The target was the Fe-S assembly protein IscX from Planctomycetota.

Target sequence: MTDTFHWLDVQRIAEELNDTHPDLDPLHVNFVDLKNMVMNLEGFEEQPGHPVNERILEAIQQHWIEERDG

Starting antibody Fv, numbered sequentially along each chain: VH: QVQLQQWGAGLLKPSETLSLTCAVYGGSISGDKLSWIRQPPGKGLEWIGEIYGSGNTSYNPSLKSRVTMSVDTSKNQFSLKVSSVTAADTAVYFCARTNLDDPESTVWGKGTTVTVSS VL: QSVLTQPPSASGTPGQRVSISCSGSSSNIGSFAVWWYQQLPGTAPKLLIFFNKYRPSGVPDRFSGSKSGTSASLAISGLRSEDEADYYCAALEKDLTPWVFGTGTKVTVL

The predicted pose of the binder on its target:
């Protein structure tokens, strides 16, 4: 049984991004690159009916900045 | 240097529809968050809603039933409509733009004074 | 409905330090970054601080922001007469609805 997460798991995504991209600056991340980085995370799977949008990417970015600062 | 220019009718009667437009100069809006904010006389700021260059929207729940925003990427413009206005809708209305990749780039329009007659 | 609470006013003399609080809840400031806007009399707001503590280019380093728990603070050190303005905090809300603004603080330079 694999541990998976989706676009709405914004805190989990932020934790994984912070662990896998410690040298990136989350303040100025390109949103296309952000989407692609999330899609490449181990355990990430898109869910039908839960498409990405800009508001979700904004939420991920803000949680990532908090994770970096915390 | 990104700049905003906004326009629309400033004097309305109750029950009319408020219609405002904001044009963005000096950058494409396709990667932007585009917002409308209002400020009643002598009062604080109230967020109305935002639309992204994609057409995705998010509205203030207290206004959602009366608000429609749209974007026209070919004209680099976005618009606000507020239906069924009352005196409570009297305010200065601002548009604002944030580049999602560069959020410190946030710029506000100069505002449009809207008065709804009693 | 969510509101971020700020003191209605703050004052100081030139050269002094003024701090403005912004109180929210776990659904806004506790989950999301705080932004600060300066509104000079008769003008549109201008971004002053983004993501809790960062300054856009052109904002003097005497403006600083911080966040702890469900509260944020804007500090103005070396107060100048041109700092006389209204200051608003803002944050996203947990249900991903639009931004909530603070109630606003009028800063007066004595």
């Amino acid at each position: 049984m694999t541990d998976t997460f989706h676009w709405l798991d914004v805190q989990r995504i932020a934790e994984e991004l912070n662990d896998t991209h410690p040298d990136l600056d989350p303040l100025h991340v390109n949103f296309v690159d952000l989407k692609n980085m999330v899609m490449n995370l181990e355990g990430f799977e898109e869910q039908p009916g839960h498409p990405v949008n800009e508001r979700i990417l904004e939420a991920i970015q803000q949680h990532w900045i908090e994770e970096r600062d915390g | 240097q990104v700049q905003l220019q906004q326009w629309g009718a400033g004097l309305l009667k109750p029950s009319e529809t408020l219609s405002l437009t904001c044009a963005v100069y000096g950058g494409s809006i396709s990667g932007d968050k585009l917002s409308w904010i209002r400020q009643p006389p002598g009062k604080g700021l109230e967020w109305i809603g935002e639309i992204y260059g994609s057409g995705n929207t998010s509205y203030n729940p207290s206004l959602k039933s009366r608000v429609t925003m749209s974007v026209d990427t070919s004209k680099n413009q976005f618009s606000l409509k507020v239906s069924s206005v009352t005196a409570a809708d009297t305010a200065v209305y601002f548009c604002a733009r944030t580049n999602l990749d560069d959020p410190e780039s946030t710029v506000w329009g100069k505002g449009t004074t809207v008065t709804v007659s009693s | 409905q969510s509101v971020l609470t700020q003191p209605p006013s703050a004052s100081g003399t030139p050269g002094q330090r003024v701090s403005i609080s912004c109180s929210g809840s776990s659904s806004n400031i506790g989950s999301f970054a705080v932004w600060w806007y300066q509104q000079l009399p008769g003008t549109a707001p201008k971004l002053l601080i983004f993501f809790n503590k960062y300054r856009p280019s052109g904002v003097p380093d005497r403006f600083s922001g911080s966040k702890s728990g469900t509260s944020a603070s804007l500090a103005i050190s070396g107060l100048r007469s041109e700092d006389e303005a209204d200051y608003y905090c803002a944050a996203l809300e947990k249900d991903l609805t639009p931004w909530v603004f603070g109630t606003g603080t009028k800063v007066t330079v004595l």

All structures and changes in binding described here were computed predictions, not measurements.

## Round 1: light F50Y and F51R

Light F50Y with light F51R ranked far lower than the starting design, the first reference. Both phenylalanines had rested against target Leu27, and light Phe51 also met target Gln61, Gln62 and Ile65. The variant could not be placed reliably on the target, so its contacts were unknown. Adding polarity and charge beside leucine and isoleucine may have spoiled a hydrophobic fit.

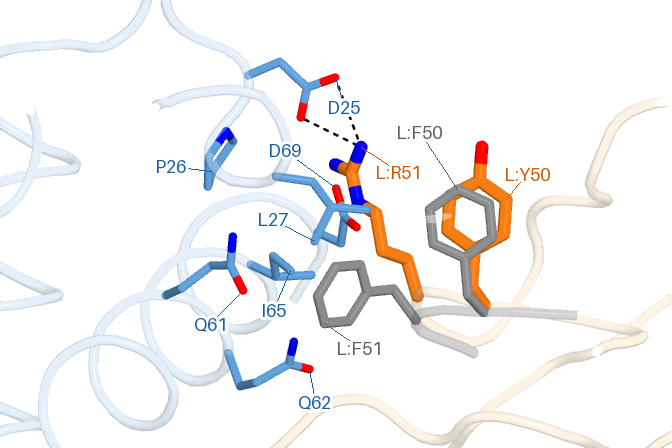
Light F50Y and F51R, with old side chains gray, new ones orange, and target residues including Leu27, Gln62 and Ile65 blue. In every panel, a dashed line is a polar contact in that particular model; only those that persist from model to model count as bonds in the text.

## Round 2: heavy L100F and D101Y

Heavy L100F and D101Y together ranked lower than the reference. Heavy Phe100 kept the leucine's partners, target Phe31, Glu54 and Glu58. Heavy Tyr101 lay along target His28, Val29 and Asn30 but lacked the aspartate's hydrogen bonds to Asn30 and the Phe31 backbone. Heavy Tyr52 and Glu104 also lost contacts, suggesting that the larger rings disturbed their surroundings.

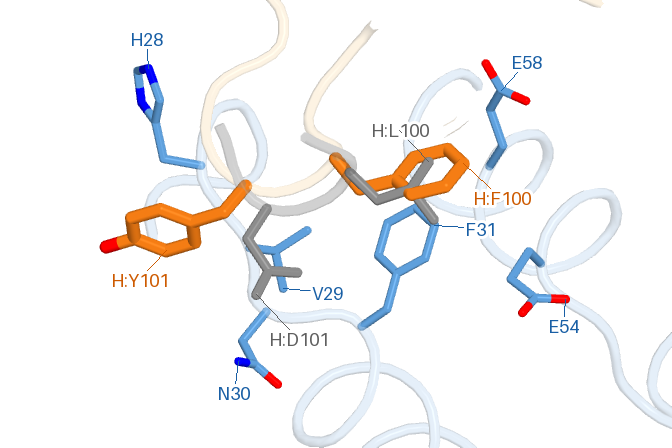
Heavy L100F and D101Y beside target His28, Asn30, Phe31, Glu54 and Glu58.

## Round 3: light K53H

Light K53H left the ranking about unchanged. Lysine and histidine alike only grazed target Asp69. Elsewhere, heavy Asn56 met target Asn53, heavy Asp101 lost its hydrogen bond to target Asn30, and heavy Glu104 left target His28. Those lost contacts therefore seemed dispensable.

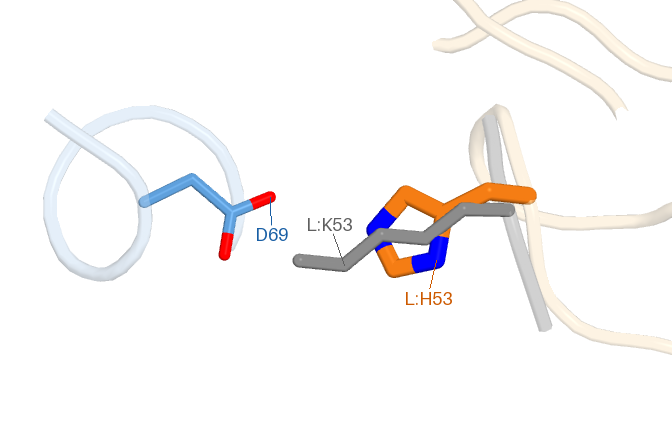
Light K53H near target Asp69.

## Round 4: light A33F and Y54H

With light A33F and Y54H, the design ranked lower. Light Phe33 kept the backbone hydrogen bond to target Gln62 and added contact with target Gln62, Ile65 and Glu66, while light His54 still touched target Leu27. However, light Phe32, light Phe51 and heavy Lys33 each lost some close contact. The added ring may have gained surface at its neighbours' expense, though the histidine could also have contributed.

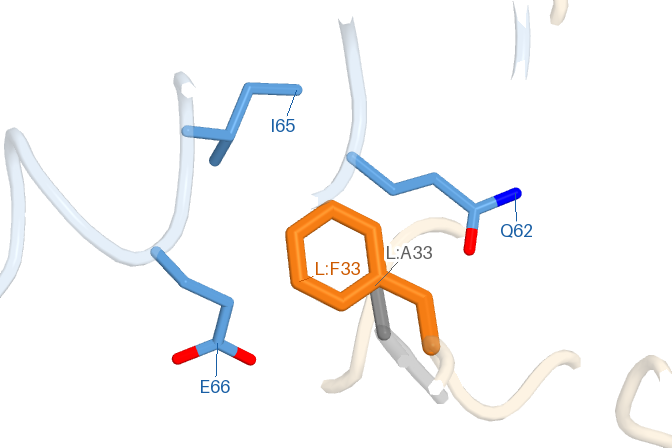
Light A33F with target Gln62, Ile65 and Glu66.

## Round 5: light T97E

Light T97E ranked about level with the reference. Both residues hydrogen-bonded to target Arg55 through the backbone, which probably explains the tolerance. The new negative charge formed no salt bridge with the arginine.

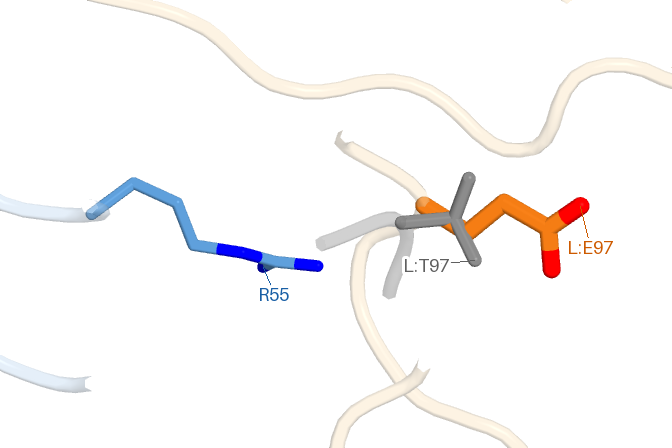
Light T97E next to target Arg55.

## Round 6: light F32L and F51L

Substituting light F32L and F51L gave a lower-ranked design. Light Leu32 kept target Gln62 and traded target Ala59 for His63. Light Leu51 reached only target Ile65, giving up Leu27, Gln61 and Gln62. Leucine is hydrophobic but may have been too small to span that patch, although neither substitution was tried alone.

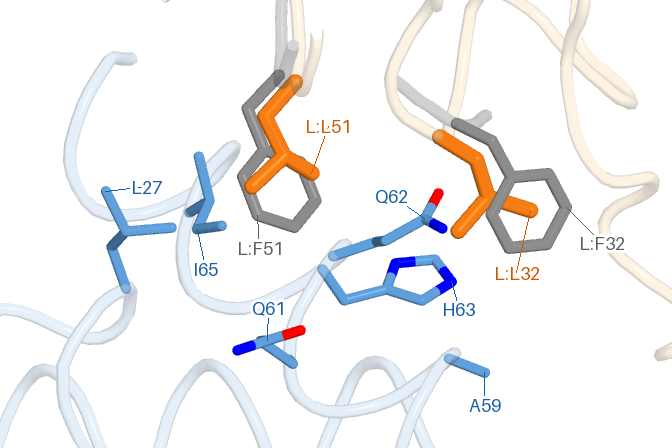
Light F32L and F51L among target Leu27, Ala59, Gln62, His63 and Ile65.

## Round 7: light P98T

Light P98T ranked higher and became the reference. The proline had made no lasting target contact, and the threonine only brushed target Arg55. Across the site, heavy Asn56 gained a hydrogen bond to target Glu54. The benefit may have been indirect, since replacing proline frees a loop's backbone to settle differently.

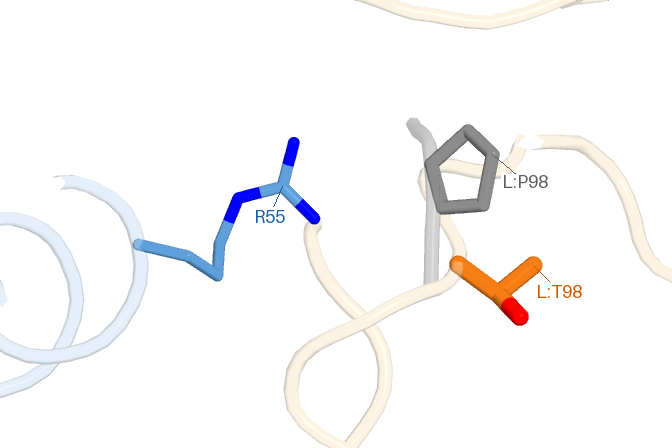
Light P98T near target Arg55.

## Round 8: heavy K33Y and light L92E

The pairing of heavy K33Y and light L92E ranked far lower. Heavy Lys33 had formed a salt bridge with target Glu58, and light Leu92 had leaned on target Arg55. No dependable bound structure emerged for the variant. Removing a positive charge and adding a negative one plausibly suited this acidic surface poorly.

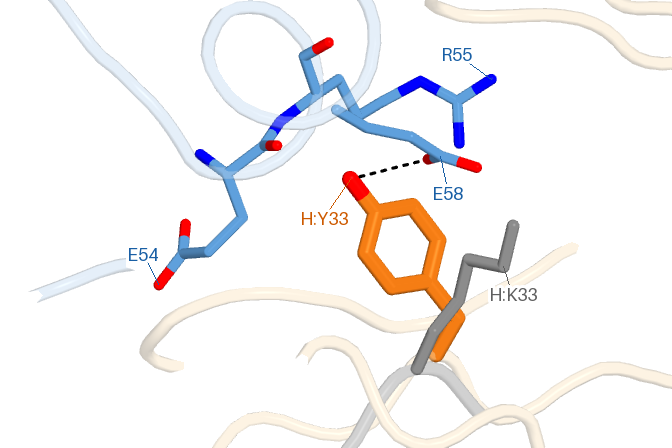
Heavy K33Y with target Glu54, Arg55 and Glu58.

## Round 9: heavy N56Q

Heavy N56Q moved the design lower in the ranking. Longer by one methylene, the glutamine lay against target Asn53 and gave up the asparagine's hydrogen bond to target Glu54. Target Arg55 gained a backbone hydrogen bond from light Leu96 but also came near the like-charged heavy Lys33. These mixed changes did not reveal a single cause.

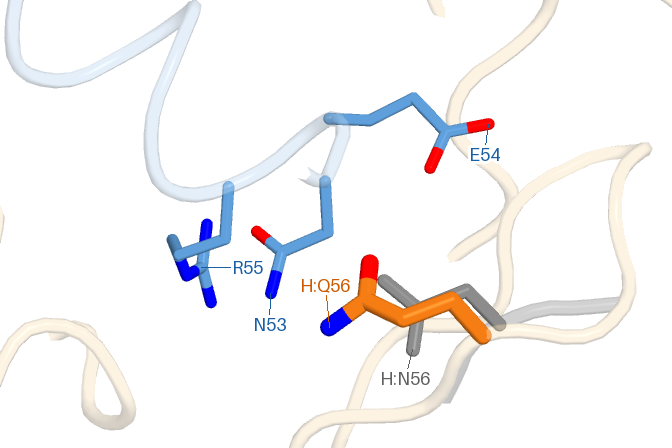
Heavy N56Q beside target Asn53, Glu54 and Arg55.

## Round 10: heavy E50D and light Y54R

Heavy E50D with light Y54R ranked higher, and both were carried forward. The shorter heavy Asp50 kept a salt bridge to target Arg55 while escaping the glutamate's close approach to negatively charged target Glu58. Light Arg54 stayed against target Leu27 and replaced a hydrogen bond to target Asp69 with salt bridges to Asp25 and Asp69. Better charge matching at either site could explain the gain.

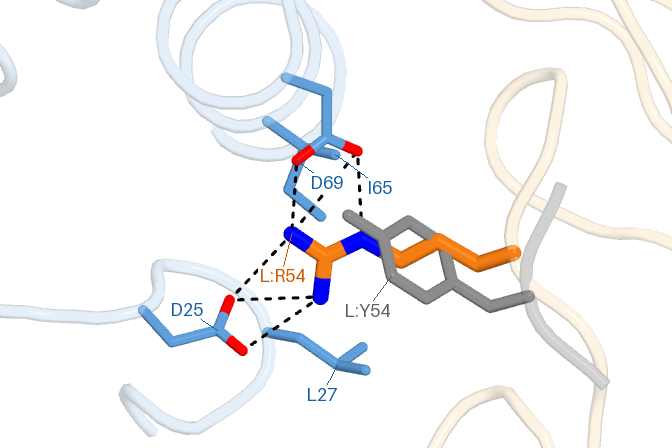
Light Y54R with target Asp25, Leu27, Ile65 and Asp69.

## Round 11: heavy S58E and light T97V

Adding heavy S58E and light T97V produced a higher-ranked design, the next reference. Heavy Glu58 lay against target Arg55, which the serine had scarcely reached, and light Val97 preserved the backbone hydrogen bond to that arginine. Fuller enclosure of the arginine may have helped, but the two contributions were not separated.

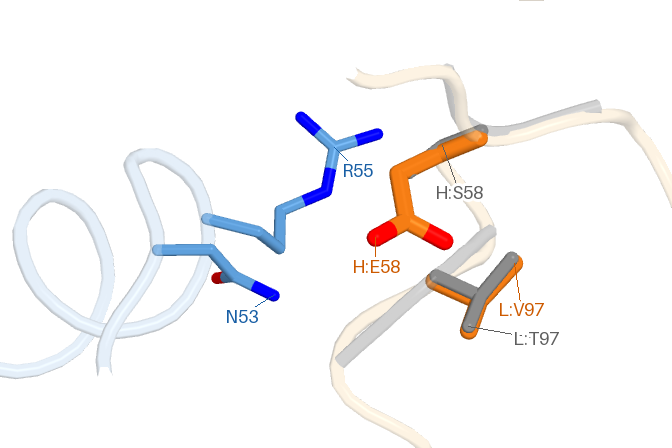
Heavy S58E and light T97V near target Asn53 and Arg55.

## Round 12: heavy N56E and light S31A

Heavy N56E and light S31A ranked about the same as the reference, which was retained. Light Ala31 kept the backbone hydrogen bond to target His63. Heavy Glu56, like the earlier glutamine, exchanged the bond to target Glu54 for contact with target Asn53. Losing that bond was thus not always costly.

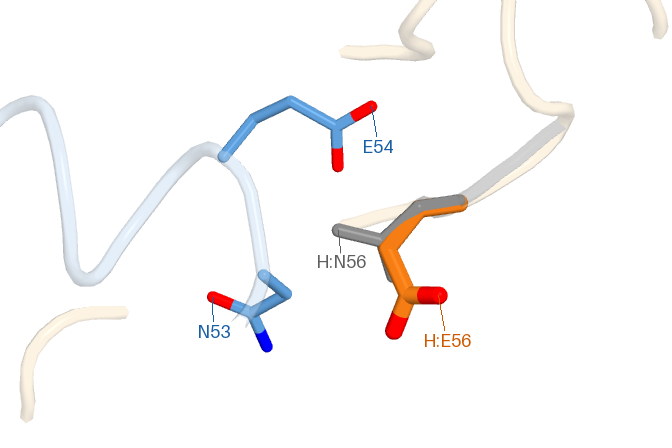
Heavy N56E beside target Asn53 and Glu54.

## Round 13: heavy L100H and light F51D

The variant carrying heavy L100H and light F51D ranked far lower. Heavy His100 still met target Phe31 and Glu54 but no longer Glu58. Light Asp51 retained only target Ile65, and several other binder residues lost contacts. Both substitutions put polar groups where hydrophobic ones had fitted, a likely cost, and the aspartate added negative charge against an acidic target.

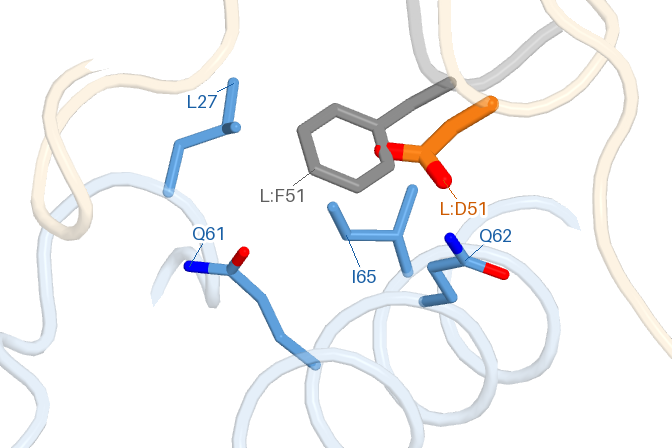
Light F51D with target Leu27, Gln61, Gln62 and Ile65.

## Round 14: heavy Y52F and light L92V

Combining heavy Y52F with light L92V sent the ranking far lower. Without its hydroxyl, heavy Phe52 lost the hydrogen bonds to target Arg55 and Glu58 and touched only target Glu54. The shorter light Val92 left target Arg55 and merely skimmed target Gln62, which light Phe32 no longer contacted. Loosening both chains' hold on one helix may have been too much at once.

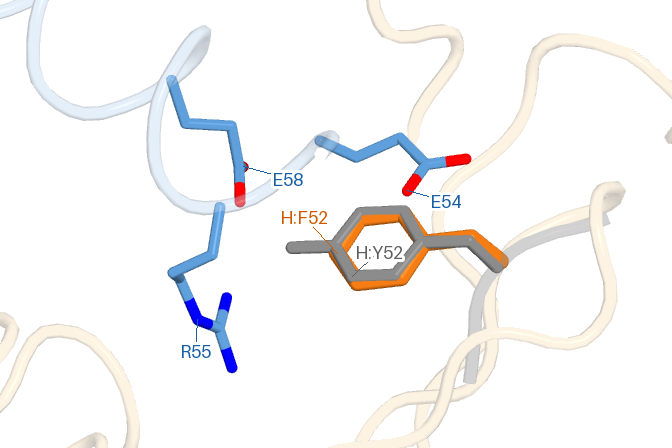
Heavy Y52F near target Glu54, Arg55 and Glu58.

## Round 15: heavy Y52F and light F32L

Heavy Y52F, now with light F32L, ranked on a par with the reference and was not kept. Heavy Phe52 again lacked the hydrogen bonds but touched target Glu54 and Arg55. Light Leu32 preserved contact with target Ala59, Gln62 and His63, and light Leu96 also reached that alanine. By inference, the previous round's drop involved light L92V, alone or in combination, and round 6's involved light F51L.

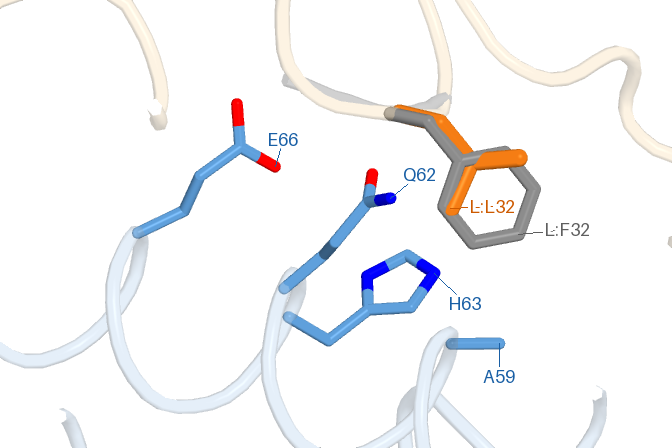
Light F32L among target Ala59, Gln62, His63 and Glu66.

## Round 16: light R54Y and L92D

Light R54Y and L92D made little difference to the ranking, so the reference stood. Light Tyr54 kept target Leu27 but exchanged its salt bridges for a hydrogen bond to target Asp69. Light Asp92 left target Arg55 and hydrogen-bonded to target Gln62. Heavy Asp101 and Glu104 regained bonds while other contacts lapsed, so gains and losses may have cancelled.

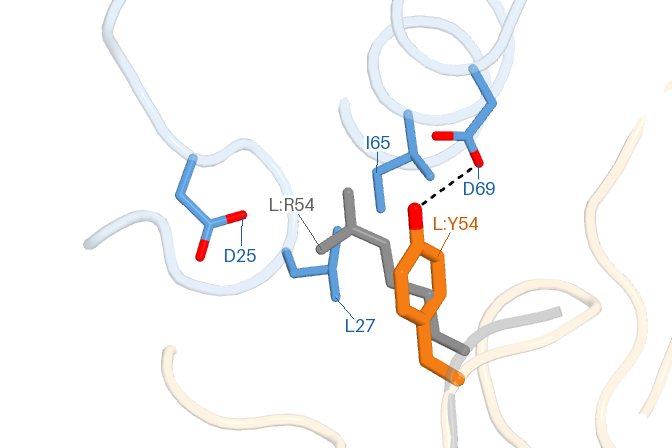
Light R54Y with target Asp25, Leu27, Ile65 and Asp69.

## The final design and the target's preferences

The best design was the reference from round 11, which ranked far higher than the start. It carried heavy E50D and S58E with light Y54R, T97V and P98T.

Final sequences: VH: QVQLQQWGAGLLKPSETLSLTCAVYGGSISGDKLSWIRQPPGKGLEWIGDIYGSGNTEYNPSLKSRVTMSVDTSKNQFSLKVSSVTAADTAVYFCARTNLDDPESTVWGKGTTVTVSS VL: QSVLTQPPSASGTPGQRVSISCSGSSSNIGSFAVWWYQQLPGTAPKLLIFFNKRRPSGVPDRFSGSKSGTSASLAISGLRSEDEADYYCAALEKDLVTWVFGTGTKVTVL

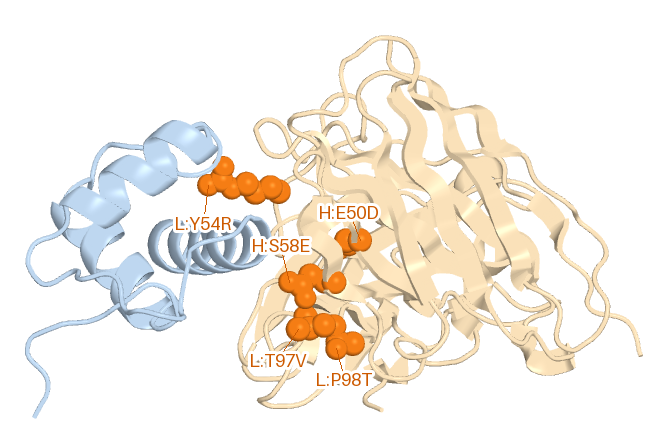
The whole final complex, with the target pale blue, the binder pale orange and side chains that differ from the start as orange spheres.

The predictions favored hydrophobic contacts bordered by well-matched charges. On the light chain, that meant Phe50 and Phe51 over target Leu27, with Phe51 extending to target Gln61, Gln62 and Ile65. On the heavy chain, it meant Leu100 against target Phe31, with heavy Asp101 bonded to that residue's backbone.

Around target Glu54, Arg55 and Glu58, the favored heavy chain offered a positive Lys33, a short acidic Asp50, an aromatic residue at 52, asparagine over glutamine at 56, and glutamate at 58. Light Arg54 and Lys67 met the target's acidic side chains, although the arginine did not appear essential. Threonine was preferred to proline at light 98, while light 31 and 97 bonded through their backbones and tolerated different side chains.

The predictions argued against smaller or charged residues at light 51, rings at heavy 100 and 101, bulk at light 33, valine or glutamate at light 92, and removal of heavy Lys33. Each of these warnings came from paired substitutions, so it applies most firmly to the combinations tried.